User: What chemical problem does this site on a Clostridium helix-turn-helix protein pose for an antibody?

Model: It mixes exposed nonpolar side chains with charged ones, many of them arginines. A binder has to cover the greasy parts while leaving the charges access to water or a polar partner. Nothing here is measured: structures and effects on binding are all model predictions.

User: Here are the sequences.

Target: MKSEPIKLRRLRAGFIDREEVANLLGISDLYLGKLERGDKKTSPKLIVRMAKLYRCTTDEIFKDFNITG

Starting antibody Fv: VH: EVQLVESGGGLVQPKGSLKLSCATSGFTFDVEHDHWVRQAPGKDLEWVARIVKNRFNQATYYAASVKDRITISRDDSQSMLYLEMNSLRSEDTAMYYCVRAIIIGSSLAMEFWGQGTTLTVSS VL: EIQMTQTTSSLSASLGDRVTISCRASQDIYNDLNWYQQQPDGAVKLLIYYADNLQSGVPSRFSGSGSGTDYSLTITNLEQEDIATYFCQQASSSPSTFGGGTKLEIK

Backbone model:
Amino acid sequence: MKSEPIKLRRLRAGFIDREEVANLLGISDLYLGKLERGDKKTSPKLIVRMAKLYRCTTDEIFKDFNITG
Amino acid sequence: EVQLVESGGGLVQPKGSLKLSCATSGFTFDVEHDHWVRQAPGKDLEWVARIVKNRFNQATYYAASVKDRITISRDDSQSMLYLEMNSLRSEDTAMYYCVRAIIIGSSLAMEFWGQGTTLTVSS
Amino acid sequence: EIQMTQTTSSLSASLGDRVTISCRASQDIYNDLNWYQQQPDGAVKLLIYYADNLQSGVPSRFSGSGSGTDYSLTITNLEQEDIATYFCQQASSSPSTFGGGTKLEIK
Repeated sequence: MKSEPIKLRRLRAGFIDREEVANLLGISDLYLGKLERGDKKTSPKLIVRMAKLYRCTTDEIFKDFNITG
Repeated sequence: EVQLVESGGGLVQPKGSLKLSCATSGFTFDVEHDHWVRQAPGKDLEWVARIVKNRFNQATYYAASVKDRITISRDDSQSMLYLEMNSLRSEDTAMYYCVRAIIIGSSLAMEFWGQGTTLTVSS
Repeated sequence: EIQMTQTTSSLSASLGDRVTISCRASQDIYNDLNWYQQQPDGAVKLLIYYADNLQSGVPSRFSGSGSGTDYSLTITNLEQEDIATYFCQQASSSPSTFGGGTKLEIK
């Protein structure tokens, strides 16, 4: 089973429509899809917006993107 | 065991209204995406409406073909899901399924289906 | 919205056969595709989720494959209870959409 923790975060937050979320995040649907699949890296500003939208911590989003310190 | 049982189908005149019910029972999930899916005679399955329930959000979504004529709702105290339909047309004639989709792995899948209830809009 | 196409609407096979049912998406759906079995009485069951994951309680003779826009459901050692209509469904983009179904019959 392929792990997609960012997609799972979106689904658990109740956001089914990826295009809707991408618009709220200020990015394209295609780009959000690539982020969720792990095909692209994210920026710190986007992580902050994701944490706010999904009502979780930035540390949780960092873990979802496998960004550790 | 999760069970979904639809009721309220029947014969309705054009431009009429009908409210379908879905009694839900069994295990509940932290995130549930409840749907109505319909199938006209000899036709494809068509998603109609969705209501999502989790700790943070409850939102409704509708197919473009039925927007503004249909309301999906959920009553957790009675364990009921509803589909209220107005301004009915002949093309609304179909078997209507109550469906609960859940998160399985990193996917959303329609795991639990009712047996369906038939709505017929007379000509 | 993403269109799902099942080119074969009806398929005849013999007991014990291997059959393959195809499903094509109008754009990449990134493996977010589910397969459902609809019995003649109308009952619907999830078979495969996320292209190739077998749902609990589904016989191992069912399998899914594919990627991108092209996906398949394979049934080996066809049995009497496998007579049904099979639907694919994409869950990648709203609204979620279904294929037209493939009715499997015994000849």

How should I read the positions and comparisons?

Model: Numbering runs sequentially along each chain, with no antibody scheme. Binder residues carry VH or VL, and all others belong to the target. Each trial makes one or more swaps in the reference, the best design so far, and is compared with it.

User: True or false: VH F56D is predicted to make the antibody a weaker binder.

Model: False; predicted binding barely shifts, so the reference stays. VH Phe56 rests against target Arg55, and aspartate does too, while VH His33 gains a hydrogen bond to the Leu11 backbone. The opposite charges form no salt bridge in the model.

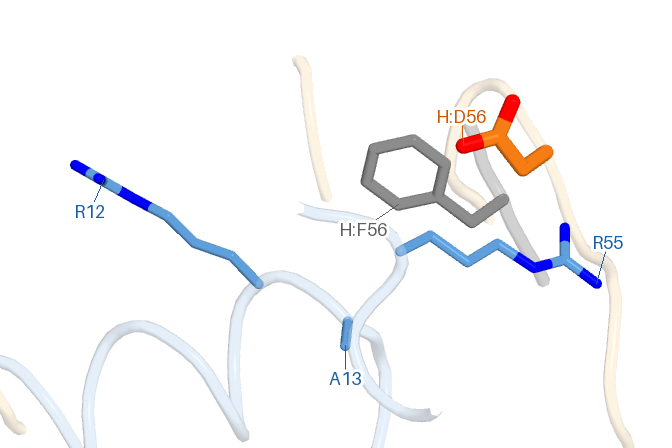
VH F56D near target Arg12, Ala13 and Arg55, with the old side chain gray, the new one orange and target residues blue. In every panel, a dashed line is a polar contact in that particular model; the text counts only contacts that most of the models share.

User: Rate VH N54T/R55K as positive, negative or null for predicted affinity.

Model: Null, most likely, and the pair is dropped. VH Asn54 hydrogen-bonds to the Ala13 backbone, whereas threonine only grazes Arg12, Ala13 and Gly14. Neither arginine nor lysine at VH 55 holds a steady contact. The lost bond seems dispensable.

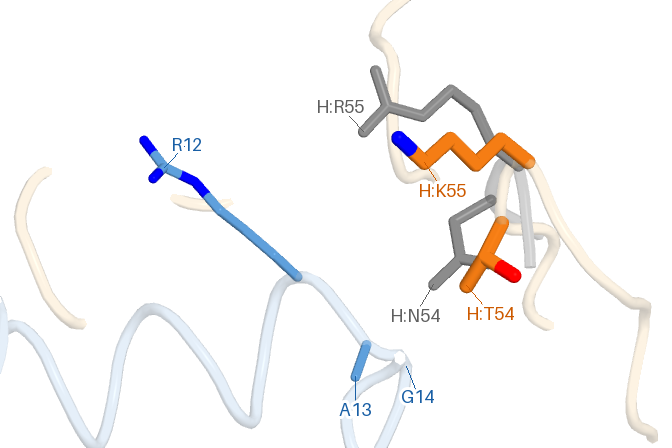
VH N54T/R55K with target Arg12, Ala13 and Gly14.

User: Does VL D32W, in CDR-L1, give better predicted affinity than the reference has?

Model: No, predicted affinity is about equal, so aspartate stays. Its salt bridge to Lys7 gives way to a tryptophan that hydrogen-bonds to Glu4 and lies against Glu4, Lys7, Leu8 and Leu11. The pose shifts, adding contacts elsewhere but costing VH Ser106 and VH Leu108 some of theirs. Gains and losses may cancel.

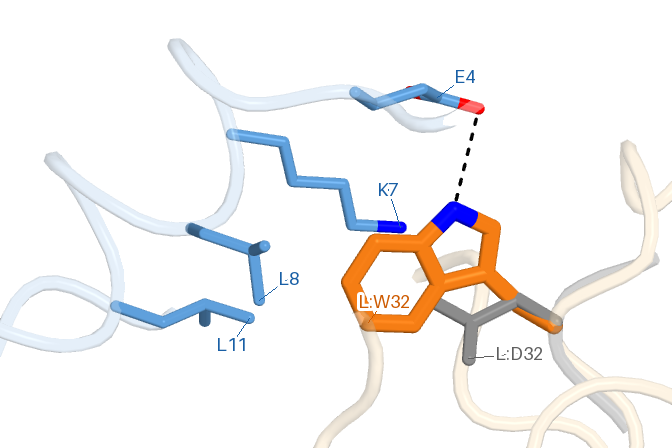
VL D32W with target Glu4, Lys7, Leu8 and Leu11, the old binder laid onto the new pose.

User: Assess whether VH F56Y is likely to gain or lose predicted affinity.

Model: Likely neither, and it is not kept. Tyrosine leans on target Arg55 as phenylalanine does, and its backbone adds a hydrogen bond to that residue. Given the aspartate result, this CDR-H2 position looks tolerant.

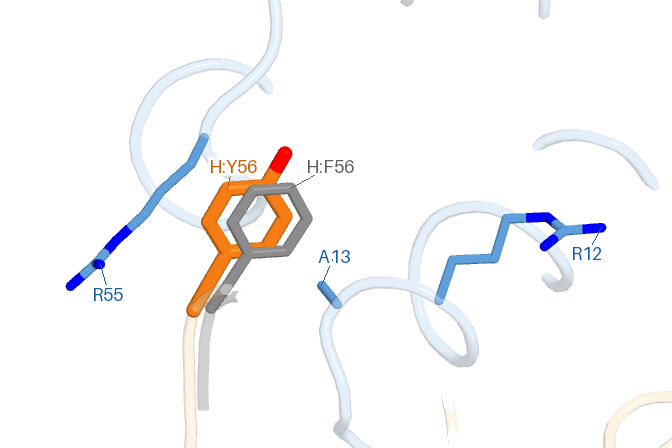
VH F56Y beside target Arg12, Ala13 and Arg55.

User: Is the VH I103Y variant expected to bind less well than the reference?

Model: Yes, far weaker binding is predicted, so isoleucine stays. VH Ile103, in CDR-H3, nestles against Leu8, Leu11 and Arg12 on a target helix. With tyrosine the model finds no reliable pose, so the new contacts are unknown. A long, flat ring may not fit where a compact, branched chain does.

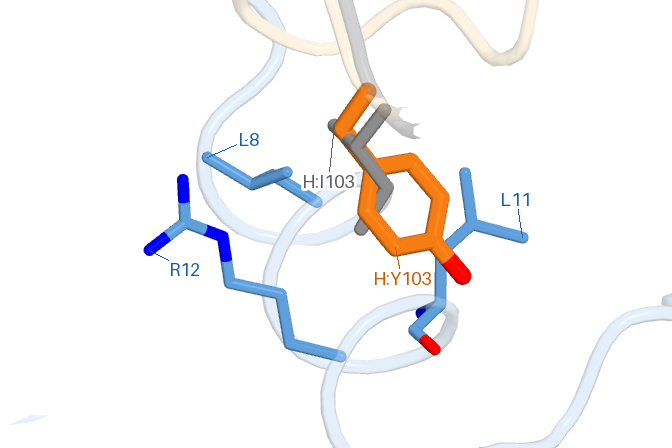
VH I103Y with target Leu8, Leu11 and Arg12.

User: Is it correct to say that VL N53H is predicted to outperform the reference?

Model: Incorrect; predicted binding is on par, and the reference stands. VL Asn53, in CDR-L2, just brushes Met1, and histidine makes fuller contact. Chain ends are often mobile, which may limit the value of touching one.

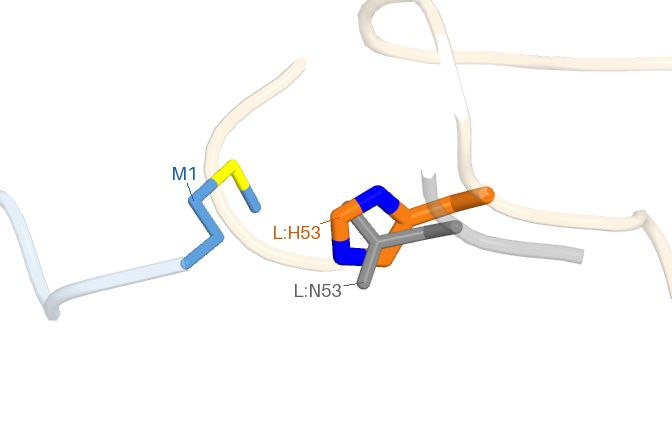
VL N53H next to target Met1.

User: True or false: VH N54Y/VL D32P is predicted to make a weaker binder.

Model: True, it is predicted to be weaker and is set aside. The swaps replace the residues that bond to the Ala13 backbone and to Lys7, and no dependable pose emerges. Earlier trials lose each bond without apparent harm, so tyrosine's bulk or proline's backbone constraint may be responsible. This trial cannot separate them.

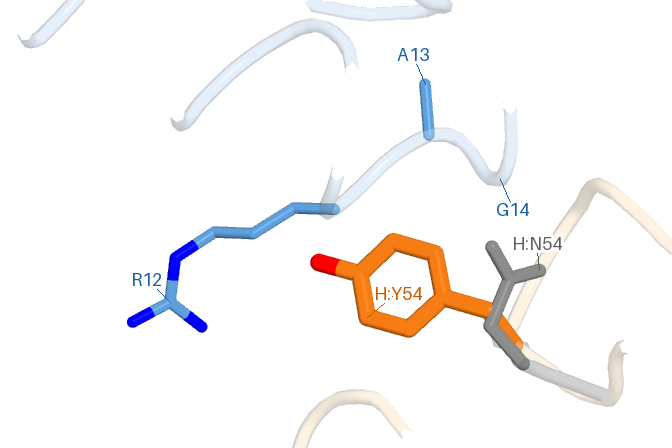
VH N54Y with target Arg12, Ala13 and Gly14.

User: How does VH S106T/VL Y30R rate for modelled affinity: positive, negative or null?

Model: Null, most likely, so neither is adopted. Threonine keeps the hydrogen bond from VH Ser106's backbone to Lys7 but loses serine's contact and hydrogen bond with Glu4. VL Tyr30 lies against Arg37, while its replacement sits against Arg18, bringing like charges together. The contacts do not explain why this costs so little.

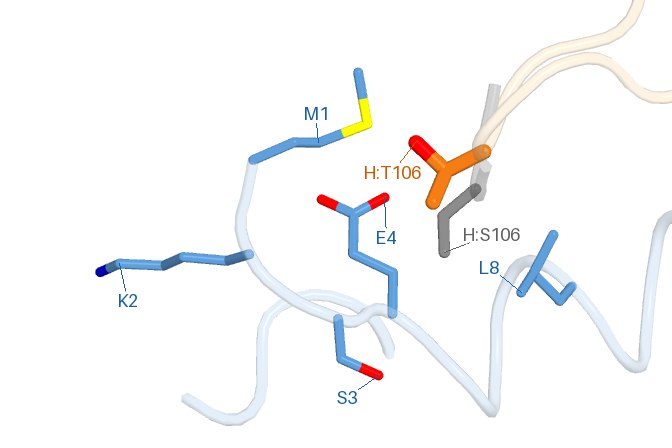
VH S106T near target Met1, Lys2, Ser3, Glu4 and Leu8.

User: Does VL N53E give better computed affinity than the reference?

Model: No, about equal affinity is predicted, and asparagine remains. Like histidine, glutamate turns a glancing touch on Met1 into closer contact. Two quite different side chains giving the same result suggests that little depends on it.

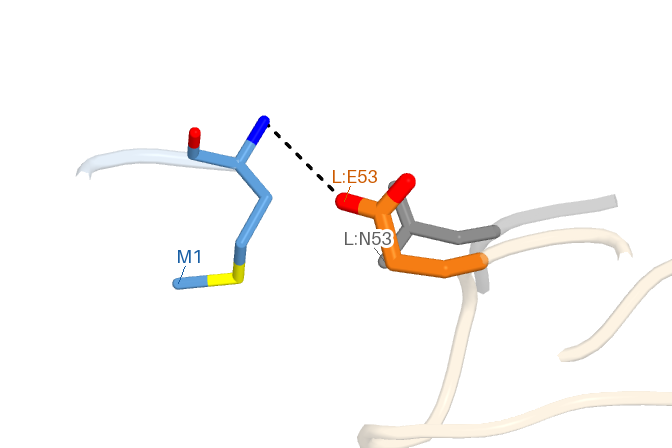
VL N53E next to target Met1.

User: Is VH I103Y/L108I likely to gain or lose predicted affinity?

Model: Likely to lose a great deal, so the reference is unchanged. VH Ile103 normally meets Leu8, Leu11 and Arg12, and VH Leu108 meets Ile16, but this variant cannot be placed with confidence. VH I103Y alone is predicted to cause a large loss, so we learn only that VH L108I does not rescue it.

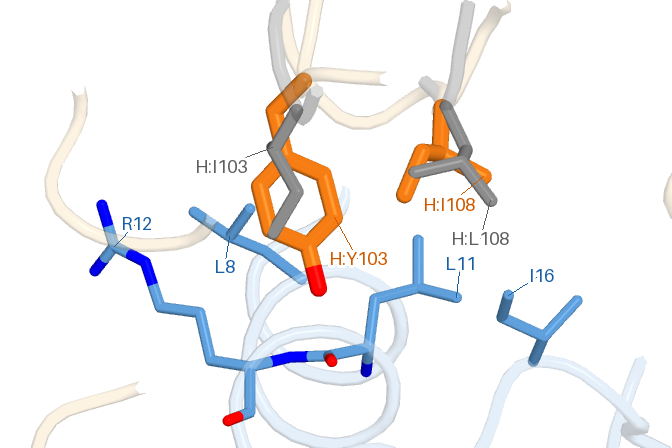
VH I103Y/L108I with target Leu8, Leu11, Arg12 and Ile16.

User: Would VL S92Y be expected to bind less well than the reference?

Model: No, better binding is expected, and it becomes the reference. VL Ser92, in CDR-L3, scarcely reaches Arg18. Tyrosine lies along that arginine, hydrogen-bonds to it through both backbone and side chain, and also bonds to Arg37. A ring with a hydroxyl plausibly suits arginines, offering a broad surface and a polar partner without positive charge.

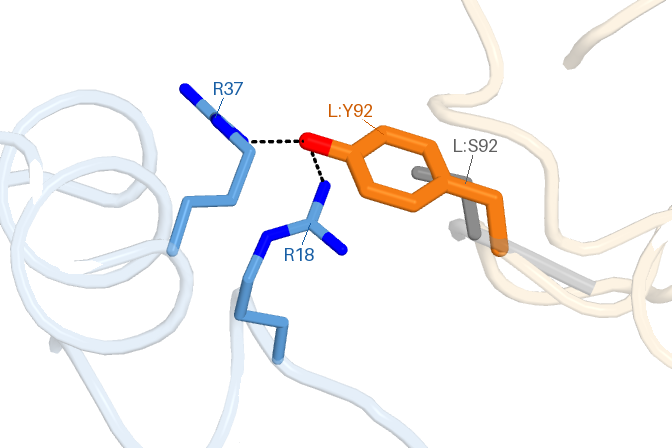
VL S92Y with target Arg18 and Arg37.

User: Is it correct that VH I103S is predicted to outperform this reference?

Model: Incorrect; it is predicted to underperform badly and is discarded. Isoleucine covers Leu11 and Arg12 in this reference, and serine yields no trustworthy pose. With both a larger and a smaller replacement faring poorly, the position appears to need a nonpolar side chain of the right size and shape.

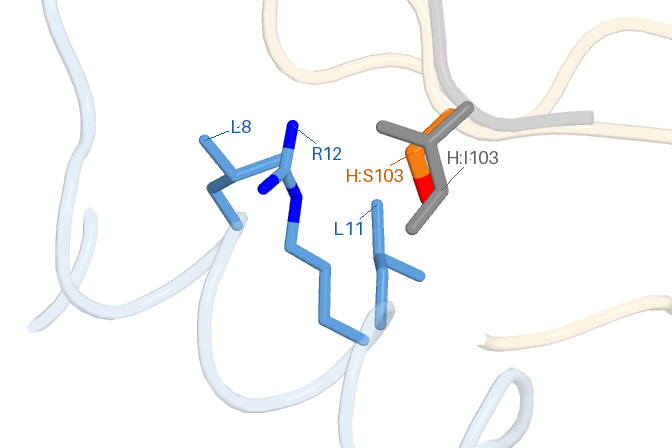
VH I103S with target Leu8, Leu11 and Arg12.

User: True or false: VH H33F is predicted to make a weaker binder.

Model: False, it is predicted to be stronger, and it joins VL S92Y in the reference. Histidine and phenylalanine at this CDR-H1 position both sit against Gly14 and Ile16. Since the partners are unchanged, the gain may come from chemistry: a wholly nonpolar ring can cover that loop without burying polar nitrogens.

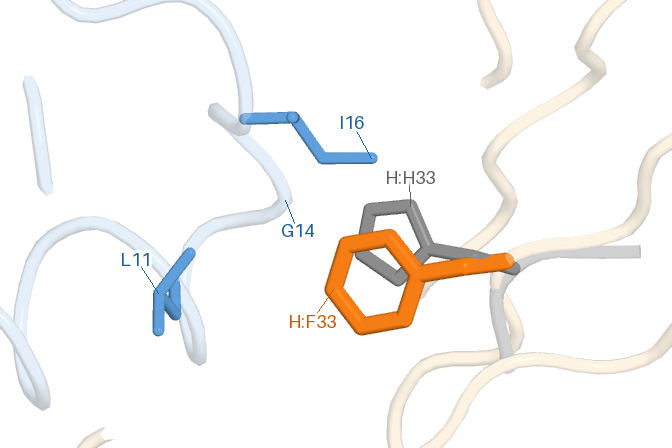
VH H33F with target Leu11, Gly14 and Ile16.

User: Rate VH F56Y on this reference as positive, negative or null for predicted affinity.

Model: Null again, most likely, so phenylalanine stays. Either ring rests on target Arg55. Elsewhere, VL Ser93 gains a hydrogen bond to Arg18 as the VL Tyr92 side chain loses one, which looks like an even trade.

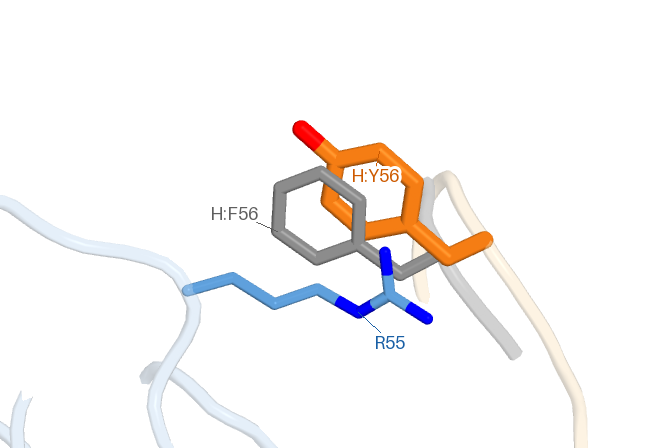
VH F56Y beside target Arg55.

User: Does VH N54T/I104L give better modelled affinity than the reference?

Model: Yes, better affinity is predicted, and both swaps are carried forward. Threonine gives up the bond to the Ala13 backbone and only skims Ala13 and Gly14. Neither isoleucine nor leucine at VH 104 touches the target steadily. VL Ser93 takes over the VL Tyr92 side chain's bond to Arg18, and VL Tyr50 loses contact with Met1. These changes do not explain the gain, and neither swap is tested alone.

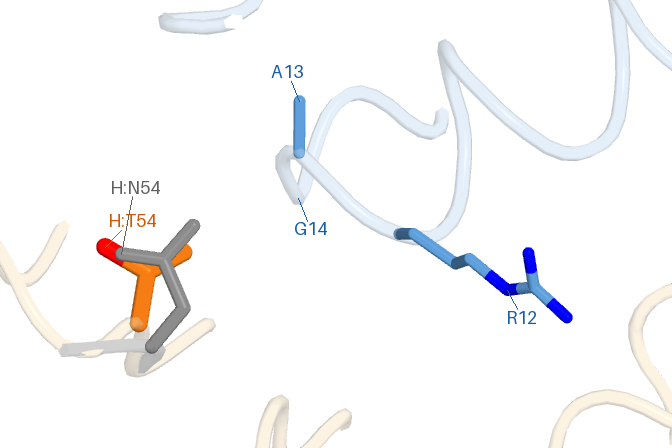
VH N54T with target Arg12, Ala13 and Gly14.

User: Assess whether VH F33Q/VL Y30R is likely to gain or lose predicted affinity.

Model: Likely to lose heavily, so both are left out. Glutamine keeps phenylalanine's contact with Ile16 but not with Gly14. Arginine takes tyrosine's place against Arg37, putting positive charges side by side. VH Ser106 loses its bond to the Glu4 backbone, and the bonds to Arg18 rearrange at a net loss. VL Y30R appears in an earlier neutral pair, which casts suspicion on the glutamine, but there the arginine faces Arg18 in a different background. Either swap could contribute.

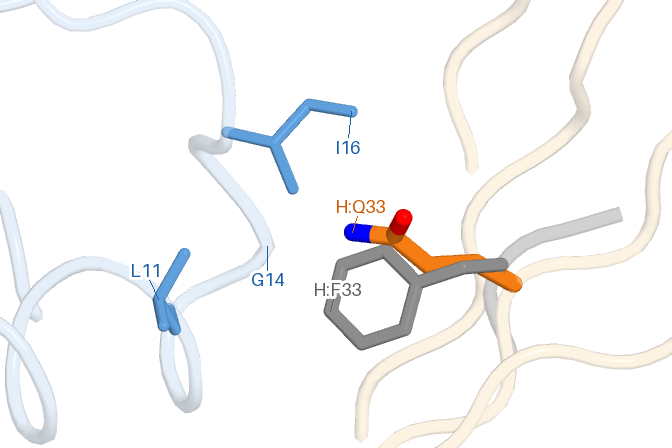
VH F33Q with target Leu11, Gly14 and Ile16.

User: Is the VL N31D variant predicted to bind less well than the reference?

Model: No, comparable binding is predicted, and the reference stays. Neither asparagine nor aspartate at this CDR-L1 position has a lasting contact with the target, so the added charge presumably has nothing to pair with.

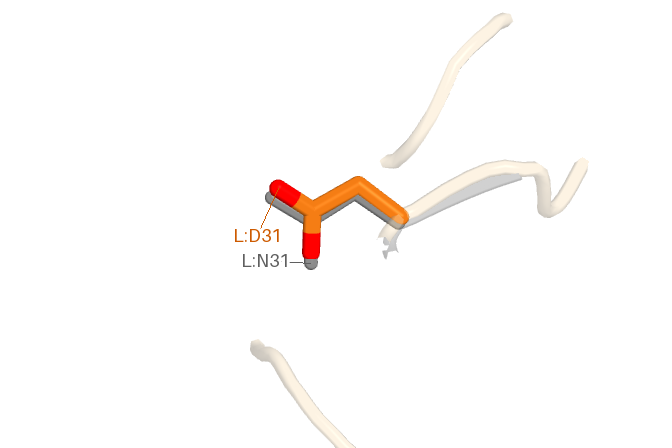
VL N31D, with no target residue close enough to draw.

User: Which design comes out best overall?

Model: The one carrying VL S92Y and VH H33F/N54T/I104L. It is predicted to bind far better than the start, and its interface is modelled with confidence.

Its sequence: VH: EVQLVESGGGLVQPKGSLKLSCATSGFTFDVEFDHWVRQAPGKDLEWVARIVKTRFNQATYYAASVKDRITISRDDSQSMLYLEMNSLRSEDTAMYYCVRAIILGSSLAMEFWGQGTTLTVSS VL: EIQMTQTTSSLSASLGDRVTISCRASQDIYNDLNWYQQQPDGAVKLLIYYADNLQSGVPSRFSGSGSGTDYSLTITNLEQEDIATYFCQQAYSSPSTFGGGTKLEIK

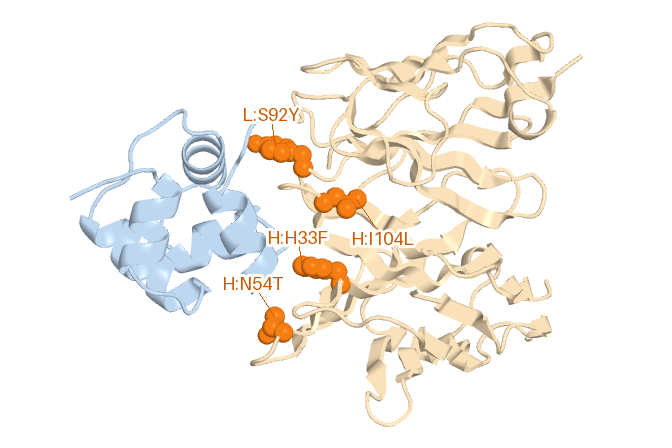
The final complex, with the target pale blue, the binder pale orange and side chains that differ from the start as orange spheres.

User: What does this target want from a binder?

Model: The predictions favor close nonpolar cover for its greasy patches: isoleucine at VH 103 against Leu11 and Arg12, and phenylalanine at VH 33 over Gly14 and Ile16, with VH Leu108 also meeting Ile16. For Arg18 and Arg37, they favor tyrosine at VL 92, supported by VL Ser93 and VL Tyr30. VH Ser106 and VL Asp32 supply polar partners for Glu4 and Lys7, though both can be replaced in some variants without predicted loss. VH Thr54 and VH Leu104 are favored together, for unclear reasons.

The swaps tried at VH 56, VL 31 and VL 53 offer little. The predictions argue most clearly against tyrosine or serine at VH 103. They also disfavor VH F33Q/VL Y30R and VH N54Y/VL D32P, but only as pairs, since none of those swaps is isolated.